Fitting an Antibody to an AlpA Family Regulator

A tyrosine projects from a helix of the AlpA family transcriptional regulator of Nitrosospira multiformis, in a site flanked by lysines and arginines. The binder is an antibody Fv. All structures and binding changes here are computed, and none has been confirmed by measurement.

Target: MDRLVTSGRTTMTVKRKSVKRNLDRKPKVREAMGWGNSTLYDRIGNGLFVPPVKIGPRASAWPSDEIALLQEAYIAEKSQEEIRALVTQLVAARKEAL

Starting design: VH: DVQLQESGPSLVKPSQTLSLTCSVTGDSLTWYEWSWIRKFPGNRLEYMGYVDLDGYSYYNPSLKSRISITRDTSKNQYYLDLNSVTTEDTATYYCANLARGYWGQGTLVTVSA VL: DIVLTQSPATLSVTPGNSVSLSCRASQSVSTRLHWYQQKSHESPRLLIKFATTLESGIPSRFSGSGSGTDFTLSINSVETEDFGMYFCQQLKETPYTFGGGTKLEIK

Modelled complex:
């Protein structure tokens, strides 16, 4: 069975209507990726991880669905160029969610 | 292109407060940790502390209650205040983003009566 | 605090020869160690990040190796522009301490 050939059946829009999105703070993001502070900031600066969203004047967080997608990309050993493309798509999609 | 630039007095009298500003262009203070580091005569580097992406600060215990690092995100500037200075605080002071490898040019501050 | 010990303190070399600079940590820093070059009257320049990763724009004659407590910066075929101070810095835990430096000078 091919999910893309049968688009809309297994992994497309219909499947994920109830997925909850959290806004995860830095310690949880670091734990999820296995990164220290310096690595997290390096990845953000090189386009290999998404930047935070500001959820208050002294509060930053990351969307949990974006973290999960980036985790899967790293687990799949995607190239840096593939990861940069994913980051670009995810950041662009943030504005479309309005 | 990211630039960091230190500014402030080059001469401070003992017992006074040393106050420096780091002006950042090309990047946002709210995405990274932003550090102060100093280099003493004799080429010894000392990590002083940082202000993080949310405005919380870390201070090297060696500087204890003498140091304050703050920021103003509307000006994209962050600051160093070092209280009760002595001649042993004479150094070149740098602002830096360590994760990105960006450093200011450094500013020499001499503490002298 | 994690203490970084750099050796030798001074290294005299004829351009064209290769050198290695040592940085040893008092406890494991994993791979969270950076190498910097600093020339007179300049700010530090990041050469190697995370022990082995060459920073963009740095010549390939520079390389880093090691993990844990023992780290090496290698310079293949030293050029006249390479003379100056070299520092290591650990980023495992605050305070993010520096080594005492190695001075690379012309023989």
């Amino acid at each position: 069975m091919d999910r893309l050939v049968t688009s809309g059946r297994t992994t497309m829009t219909v499947k994920r209507k109830s997925v909850k999105r959290n806004l995860d703070r830095k310690p949880k993001v670091r734990e999820a990726m296995g990164w220290g502070n310096s690595t997290l900031y390096d990845r953000i600066g090189n386009g290999l991880f998404v930047p935070p969203v500001k959820i208050g004047p002294r509060a930053s967080a990351w969307p949990s669905d974006e973290i999960a997608l980036l985790q899967e990309a790293y687990i799949a050993e995607k190239s840096q160029e593939e990861i940069r493309a994913l980051v670009t798509q995810l950041v662009a999609a943030r504005k479309e969610a309005l | 292109d990211v630039q960091l630039q230190e500014s402030g007095p080059s001469l401070v009298k003992p017992s006074q407060t040393l106050s420096l500003t780091c002006s950042v262009t090309g990047d946002s203070l709210t995405w990274y940790e932003w550090s102060w580091i100093r280099k003493f005569p004799g080429n010894r580097l000392e990590y002083m502390g940082y202000v993080d992406l949310d405005g919380y600060s870390y201070y090297n215990p060696s500087l204890k209650s003498r140091i304050s690092i703050t920021r103003d995100t509307s000006k994209n500037q962050y600051y160093l205040d070092l209280n009760s200075v002595t001649t042993e605080d004479t150094a070149t002071y740098y602002c830096a983003n360590l994760a990105r490898g960006y450093w200011g040019q450094g500013t020499l501050v001499t503490v002298s009566a | 605090d994690i203490v970084l010990t750099q050796s030798p303190a001074t290294l005299s070399v004829t351009p064209g020869n290769s050198v290695s600079l040592s940085c040893r940590a008092s406890q494991s820093v994993s791979t969270r160690l950076h190498w910097y070059q600093q020339k007179s009257h300049e700010s530090p320049r990041l050469l190697i990040k995370f022990a082995t990763t060459l920073e963009s724009g740095i010549p390939s004659r520079f390389s880093g190796s090691g993990s844990g407590t023992d780290f090496t910066l290698s310079i293949n075929s030293v050029e006249t522009e390479d003379f100056g101070m070299y520092f290591c810095q650990q980023l495992k835990e605050t305070p993010y301490t520096f080594g005492g430096g190695t001075k690379l000078e012309i023989k």

Binder residues carry HC (heavy chain) or LC (light chain), and unmarked residues are the target's. Numbering runs sequentially along each chain. Each round mutates the best design so far and is compared with it.

Q: What is the call on LC L91V: keep, cut or indifferent?

A: Indifferent; predicted binding is flat, and the starting design stays. In CDR-L3, valine rests against Ser38 as leucine does, so a smaller hydrophobic side chain seems sufficient. HC Leu53 also picks up contact with Trp62.

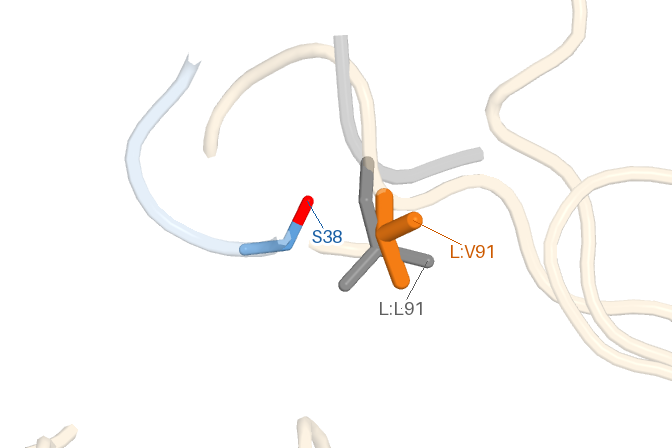
LC L91V beside Ser38, with the old side chain gray, the new one orange and target residues blue. These views use one predicted model apiece and draw its polar contacts as dashes; some don't hold up in repeat predictions, and the text doesn't count them.

Q: Is HC E33D expected to keep, gain or lose binding?

A: It is likely to lose a great deal. HC Glu33, in CDR-H1, forms a salt bridge with Lys26 and hydrogen bonds to Asn37 and Tyr41. Aspartate keeps the charge with less reach, which may matter in this background, but the variant cannot be placed reliably.

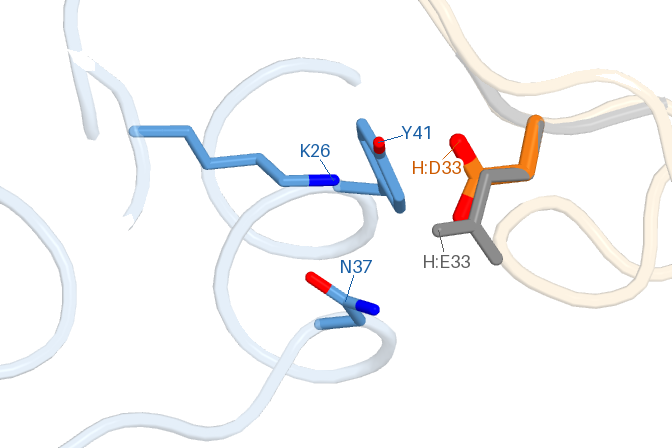
HC E33D laid onto the earlier pose, with Lys26, Asn37 and Tyr41.

Q: Is HC A99F enhancing, neutral or detrimental to affinity?

A: Detrimental, by prediction. HC Ala99, in CDR-H3, lies against Tyr41. A phenyl ring may be too bulky there, though the variant's position is too uncertain to tell.

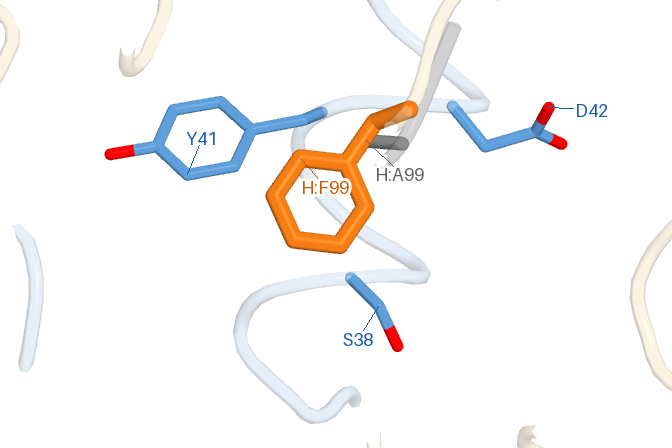
HC A99F with Ser38, Tyr41 and Asp42.

Q: How does binding fare with HC W31Q/LC Y96M?

A: Predicted binding is severely impaired. HC Trp31, in CDR-H1, covers Pro51 and Pro52, while LC Tyr96, in CDR-L3, only grazes Asn37. Polar glutamine may suit the prolines poorly, but no dependable complex emerges, and neither mutation can be singled out.

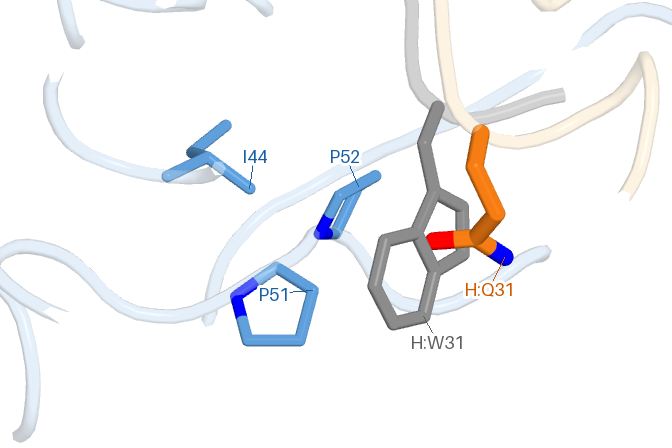
HC W31Q laid onto the earlier pose, with Ile44, Pro51 and Pro52.

Q: What does LC R32E do to affinity?

A: Predicted affinity increases greatly, and the mutation is carried forward. In CDR-L1, arginine skims Gly36, whereas glutamate skims Ser38 and Thr39. Such faint contacts do not explain the gain. Reversing the charge may favor this largely basic site.

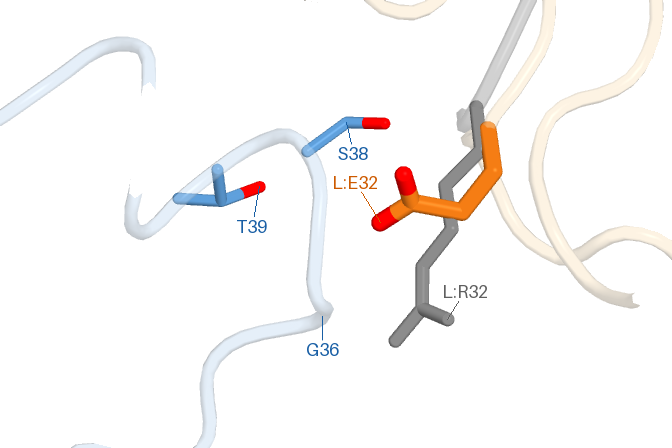
LC R32E with Gly36, Ser38 and Thr39.

Q: Keep, cut or indifferent on HC Y32I/LC F50Y?

A: Cut; modelled binding worsens sharply. HC Tyr32, in CDR-H1, lies over Tyr41, Ile44 and Gly45, and LC Phe50, in CDR-L2, over Ser38, Thr39 and Asp42. One mutation removes a ring and the other adds a hydroxyl. Either could disturb the fit, and the new contacts are unresolved.

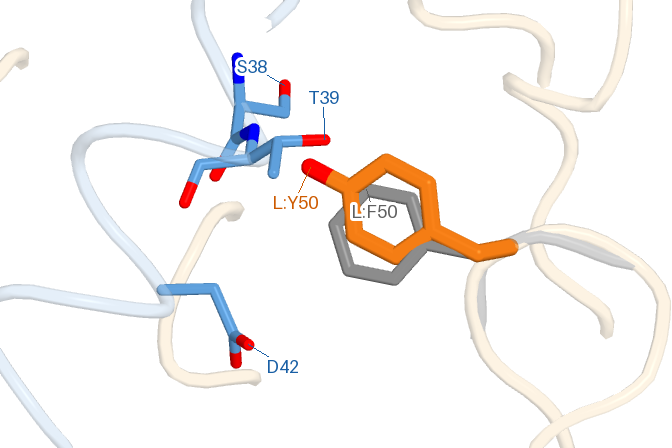
LC F50Y laid onto the earlier pose, with Ser38, Thr39 and Asp42.

Q: Should we expect HC Y32R to keep, gain or lose binding?

A: Expect a large loss. Arginine only brushes Tyr41, Ile44 and Gly45, where tyrosine fits closely. HC Trp31 gains contact with Lys54, but HC Thr30 and HC Leu53 lose theirs, and HC Glu33 loses its hydrogen bond to Tyr41. This uncharged patch appears to prefer a flat ring.

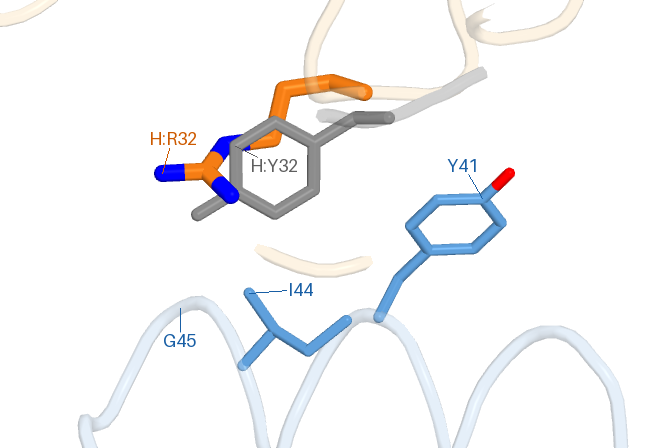
HC Y32R with Tyr41, Ile44 and Gly45.

Q: How would you classify HC G55R/LC F50R?

A: Strongly detrimental to predicted affinity. In CDR-H2, the backbone hydrogen bond from HC Gly55 to Arg58 gives way to glancing contact with Pro57 and Arg58. LC Arg50 keeps Thr39 and forms a salt bridge with Asp42, but leaves Ser38 and approaches Arg43. HC Arg100 gains bonds to Asp42 and Asn46, while HC Thr30 releases Lys54 and HC Glu33 loses its Tyr41 bond. Both new arginines sit near target arginines, so repulsion may contribute.

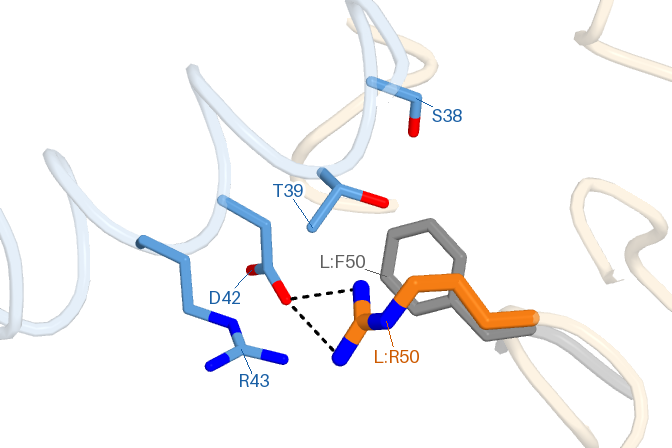
LC F50R with Ser38, Thr39, Asp42 and Arg43.

Q: What is the binding outcome of LC F50L/L91I?

A: Impaired binding is predicted. LC Leu50 retains Asp42 but gives up Ser38 and Thr39. LC Ile91 still meets Ser38 and adds a backbone hydrogen bond, while HC Glu33 loses its bond to Tyr41. Reduced coverage without the ring is a plausible cause, though the mutations are not tested separately.

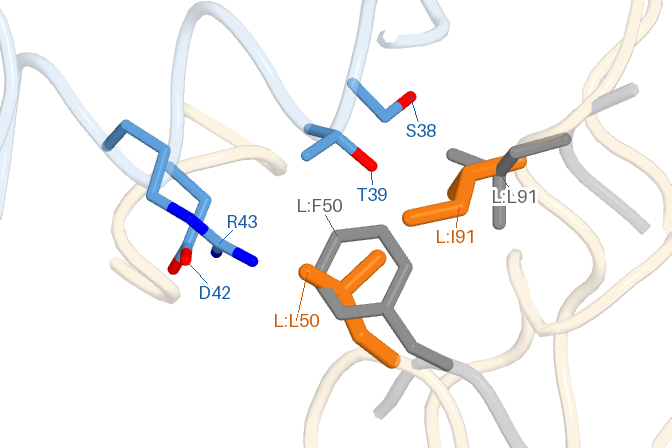
LC F50L/L91I with Ser38, Thr39, Asp42 and Arg43.

Q: How does affinity respond to HC Y56D/LC Y96D?

A: Computed affinity decreases steeply. HC Tyr56, in CDR-H2, leans on Arg58, whereas aspartate finds no lasting partner. LC Asp96 trades a faint touch on Asn37 for one on Ser38. HC Leu53 gains Tyr41, but HC Thr30 releases Lys54 and HC Glu33 loses its Tyr41 bond. Added negative charge seems a poor substitute for these rings, though either mutation could be responsible.

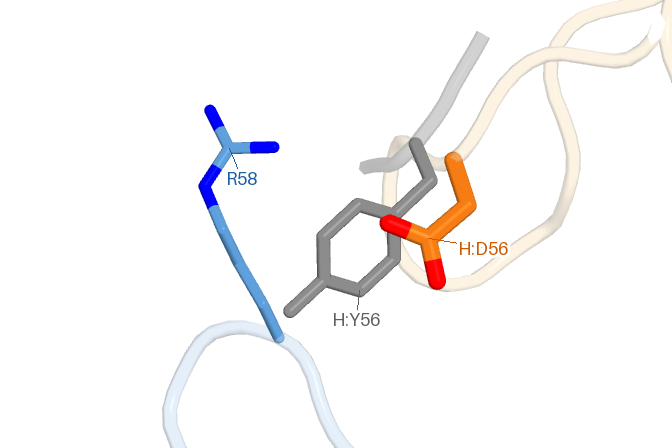
HC Y56D with Arg58.

Q: What is the call on HC W31I?

A: Keep; predicted binding improves, and it joins LC R32E. Isoleucine only lightly meets Ile44, Pro51 and Pro52, where tryptophan presses on the prolines, and the HC Glu33 bond to Tyr41 disappears. The contacts do not account for the gain. Perhaps a compact hydrophobic residue fits more easily while remaining nonpolar, unlike the earlier glutamine.

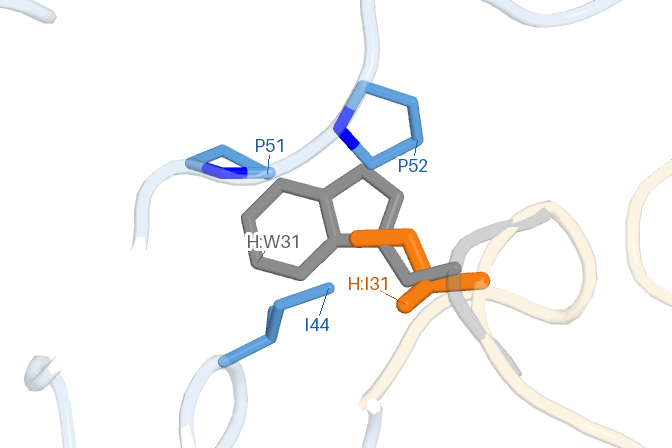
HC W31I with Ile44, Pro51 and Pro52.

Q: Is HC D54T likely to keep, gain or lose binding?

A: It is likely to lose heavily. HC Asp54, in CDR-H2, forms salt bridges with Arg25 and Lys54, hydrogen bonds to the side chain and backbone of Ser60, and nestles against Arg58 and Ala59. The variant has no trustworthy placement, but neutral threonine cannot supply those salt bridges.

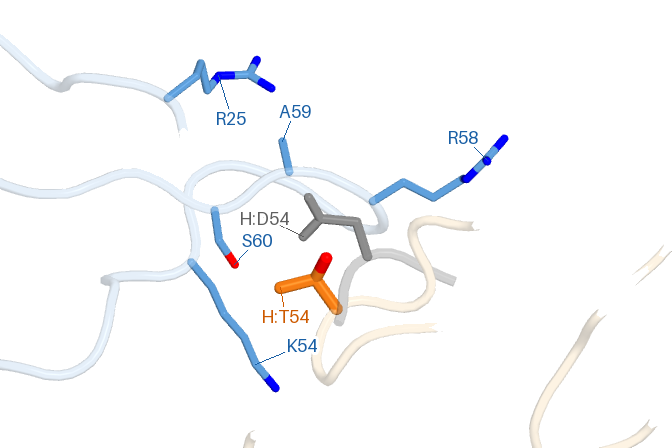
HC D54T with Arg25, Lys54, Arg58, Ala59 and Ser60.

Q: Is HC L53A enhancing, neutral or detrimental?

A: It is predicted to be detrimental. HC Leu53, in CDR-H2, sits against Ser60. Alanine makes a backbone hydrogen bond to Lys54 but loses that packing, suggesting that the larger side chain fills useful space.

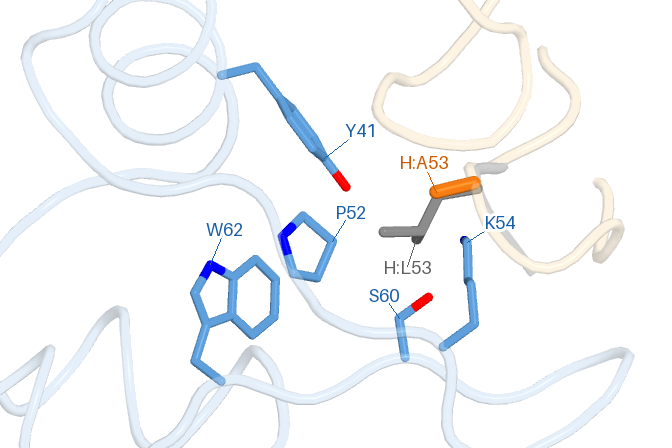
HC L53A with Tyr41, Pro52, Lys54, Ser60 and Trp62.

Q: How would you characterise binding with HC D54Y?

A: Severely impaired in the prediction, with no reliable geometry. Tyrosine removes the carboxylate held by Arg25, Lys54 and Ser60. Since small threonine also fares badly, lost charge is a likelier common cause than bulk.

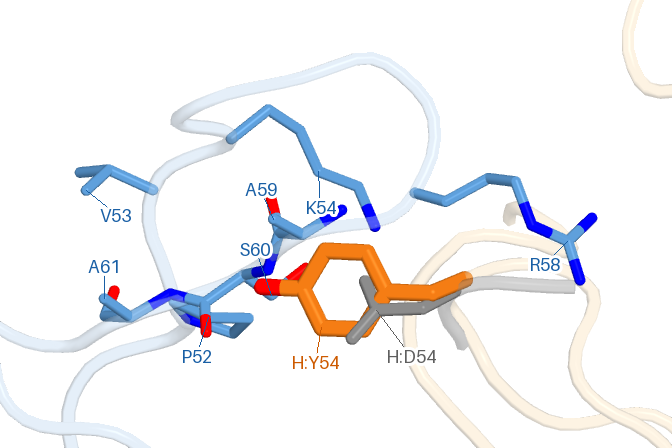
HC D54Y laid onto the earlier pose, with target residues including Lys54, Arg58, Ala59 and Ser60.

Q: What is the effect of HC E33D/LC L91V on affinity?

A: Predicted affinity increases, and both are kept. HC Asp33 gives up the Lys26 salt bridge, retains the Asn37 hydrogen bond and restores the one to Tyr41. LC Val91 stays against Ser38 and adds a backbone hydrogen bond. Alone in the starting design, these mutations score far worse and about the same, respectively. The reversal may reflect their pairing or the presence of LC Glu32 and HC Ile31.

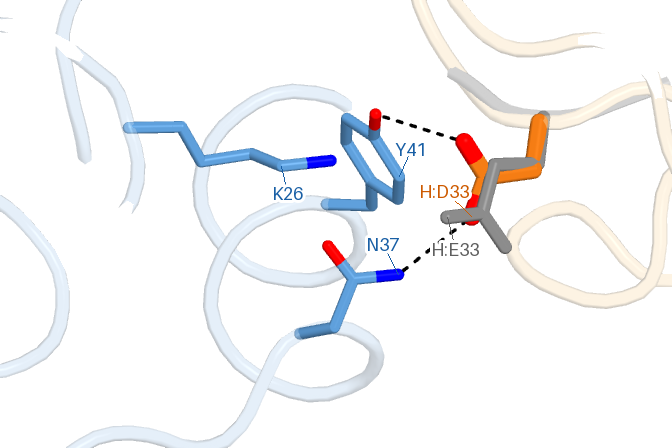
HC E33D with Lys26, Asn37 and Tyr41.

The best design overall combines HC W31I/E33D with LC R32E/L91V and is predicted to bind far better than the start. In its confidently modelled interface, LC Glu32 hydrogen bonds to Thr39.

Final design: VH: DVQLQESGPSLVKPSQTLSLTCSVTGDSLTIYDWSWIRKFPGNRLEYMGYVDLDGYSYYNPSLKSRISITRDTSKNQYYLDLNSVTTEDTATYYCANLARGYWGQGTLVTVSA VL: DIVLTQSPATLSVTPGNSVSLSCRASQSVSTELHWYQQKSHESPRLLIKFATTLESGIPSRFSGSGSGTDFTLSINSVETEDFGMYFCQQVKETPYTFGGGTKLEIK

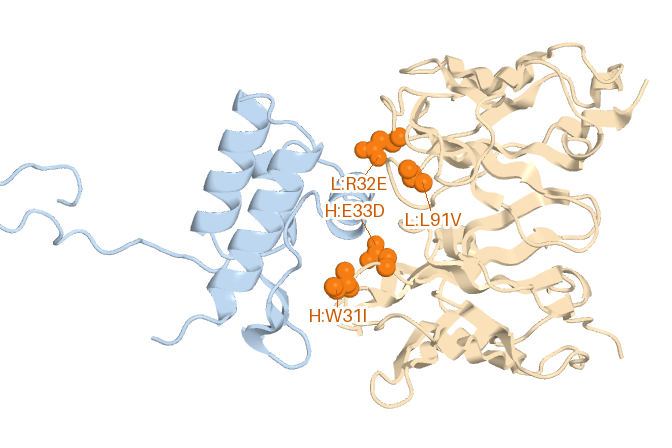
The final complex, with the target pale blue, the binder pale orange and side chains that differ from the start as orange spheres.

The predictions favor an aspartate at HC 54 facing Arg25, Lys54 and Ser60, with HC Leu53 packed alongside. Around Tyr41 they favor a ring at HC 32, a small residue at HC 99 and an acid at HC 33, whose best length depends on context. Isoleucine suits HC 31 near the prolines, glutamate suits LC 32, and a modest hydrophobic residue suits LC 91 beside Ser38. LC Lys49 pairs with Asp42 but is never varied.

On the weaker evidence of paired mutations, they also favor retaining LC Phe50 over the helix and HC Gly55 and HC Tyr56 beside Arg58. They disfavor neutralising HC 54, enlarging HC 99, trimming HC 53, and placing new arginines at the interface positions tried.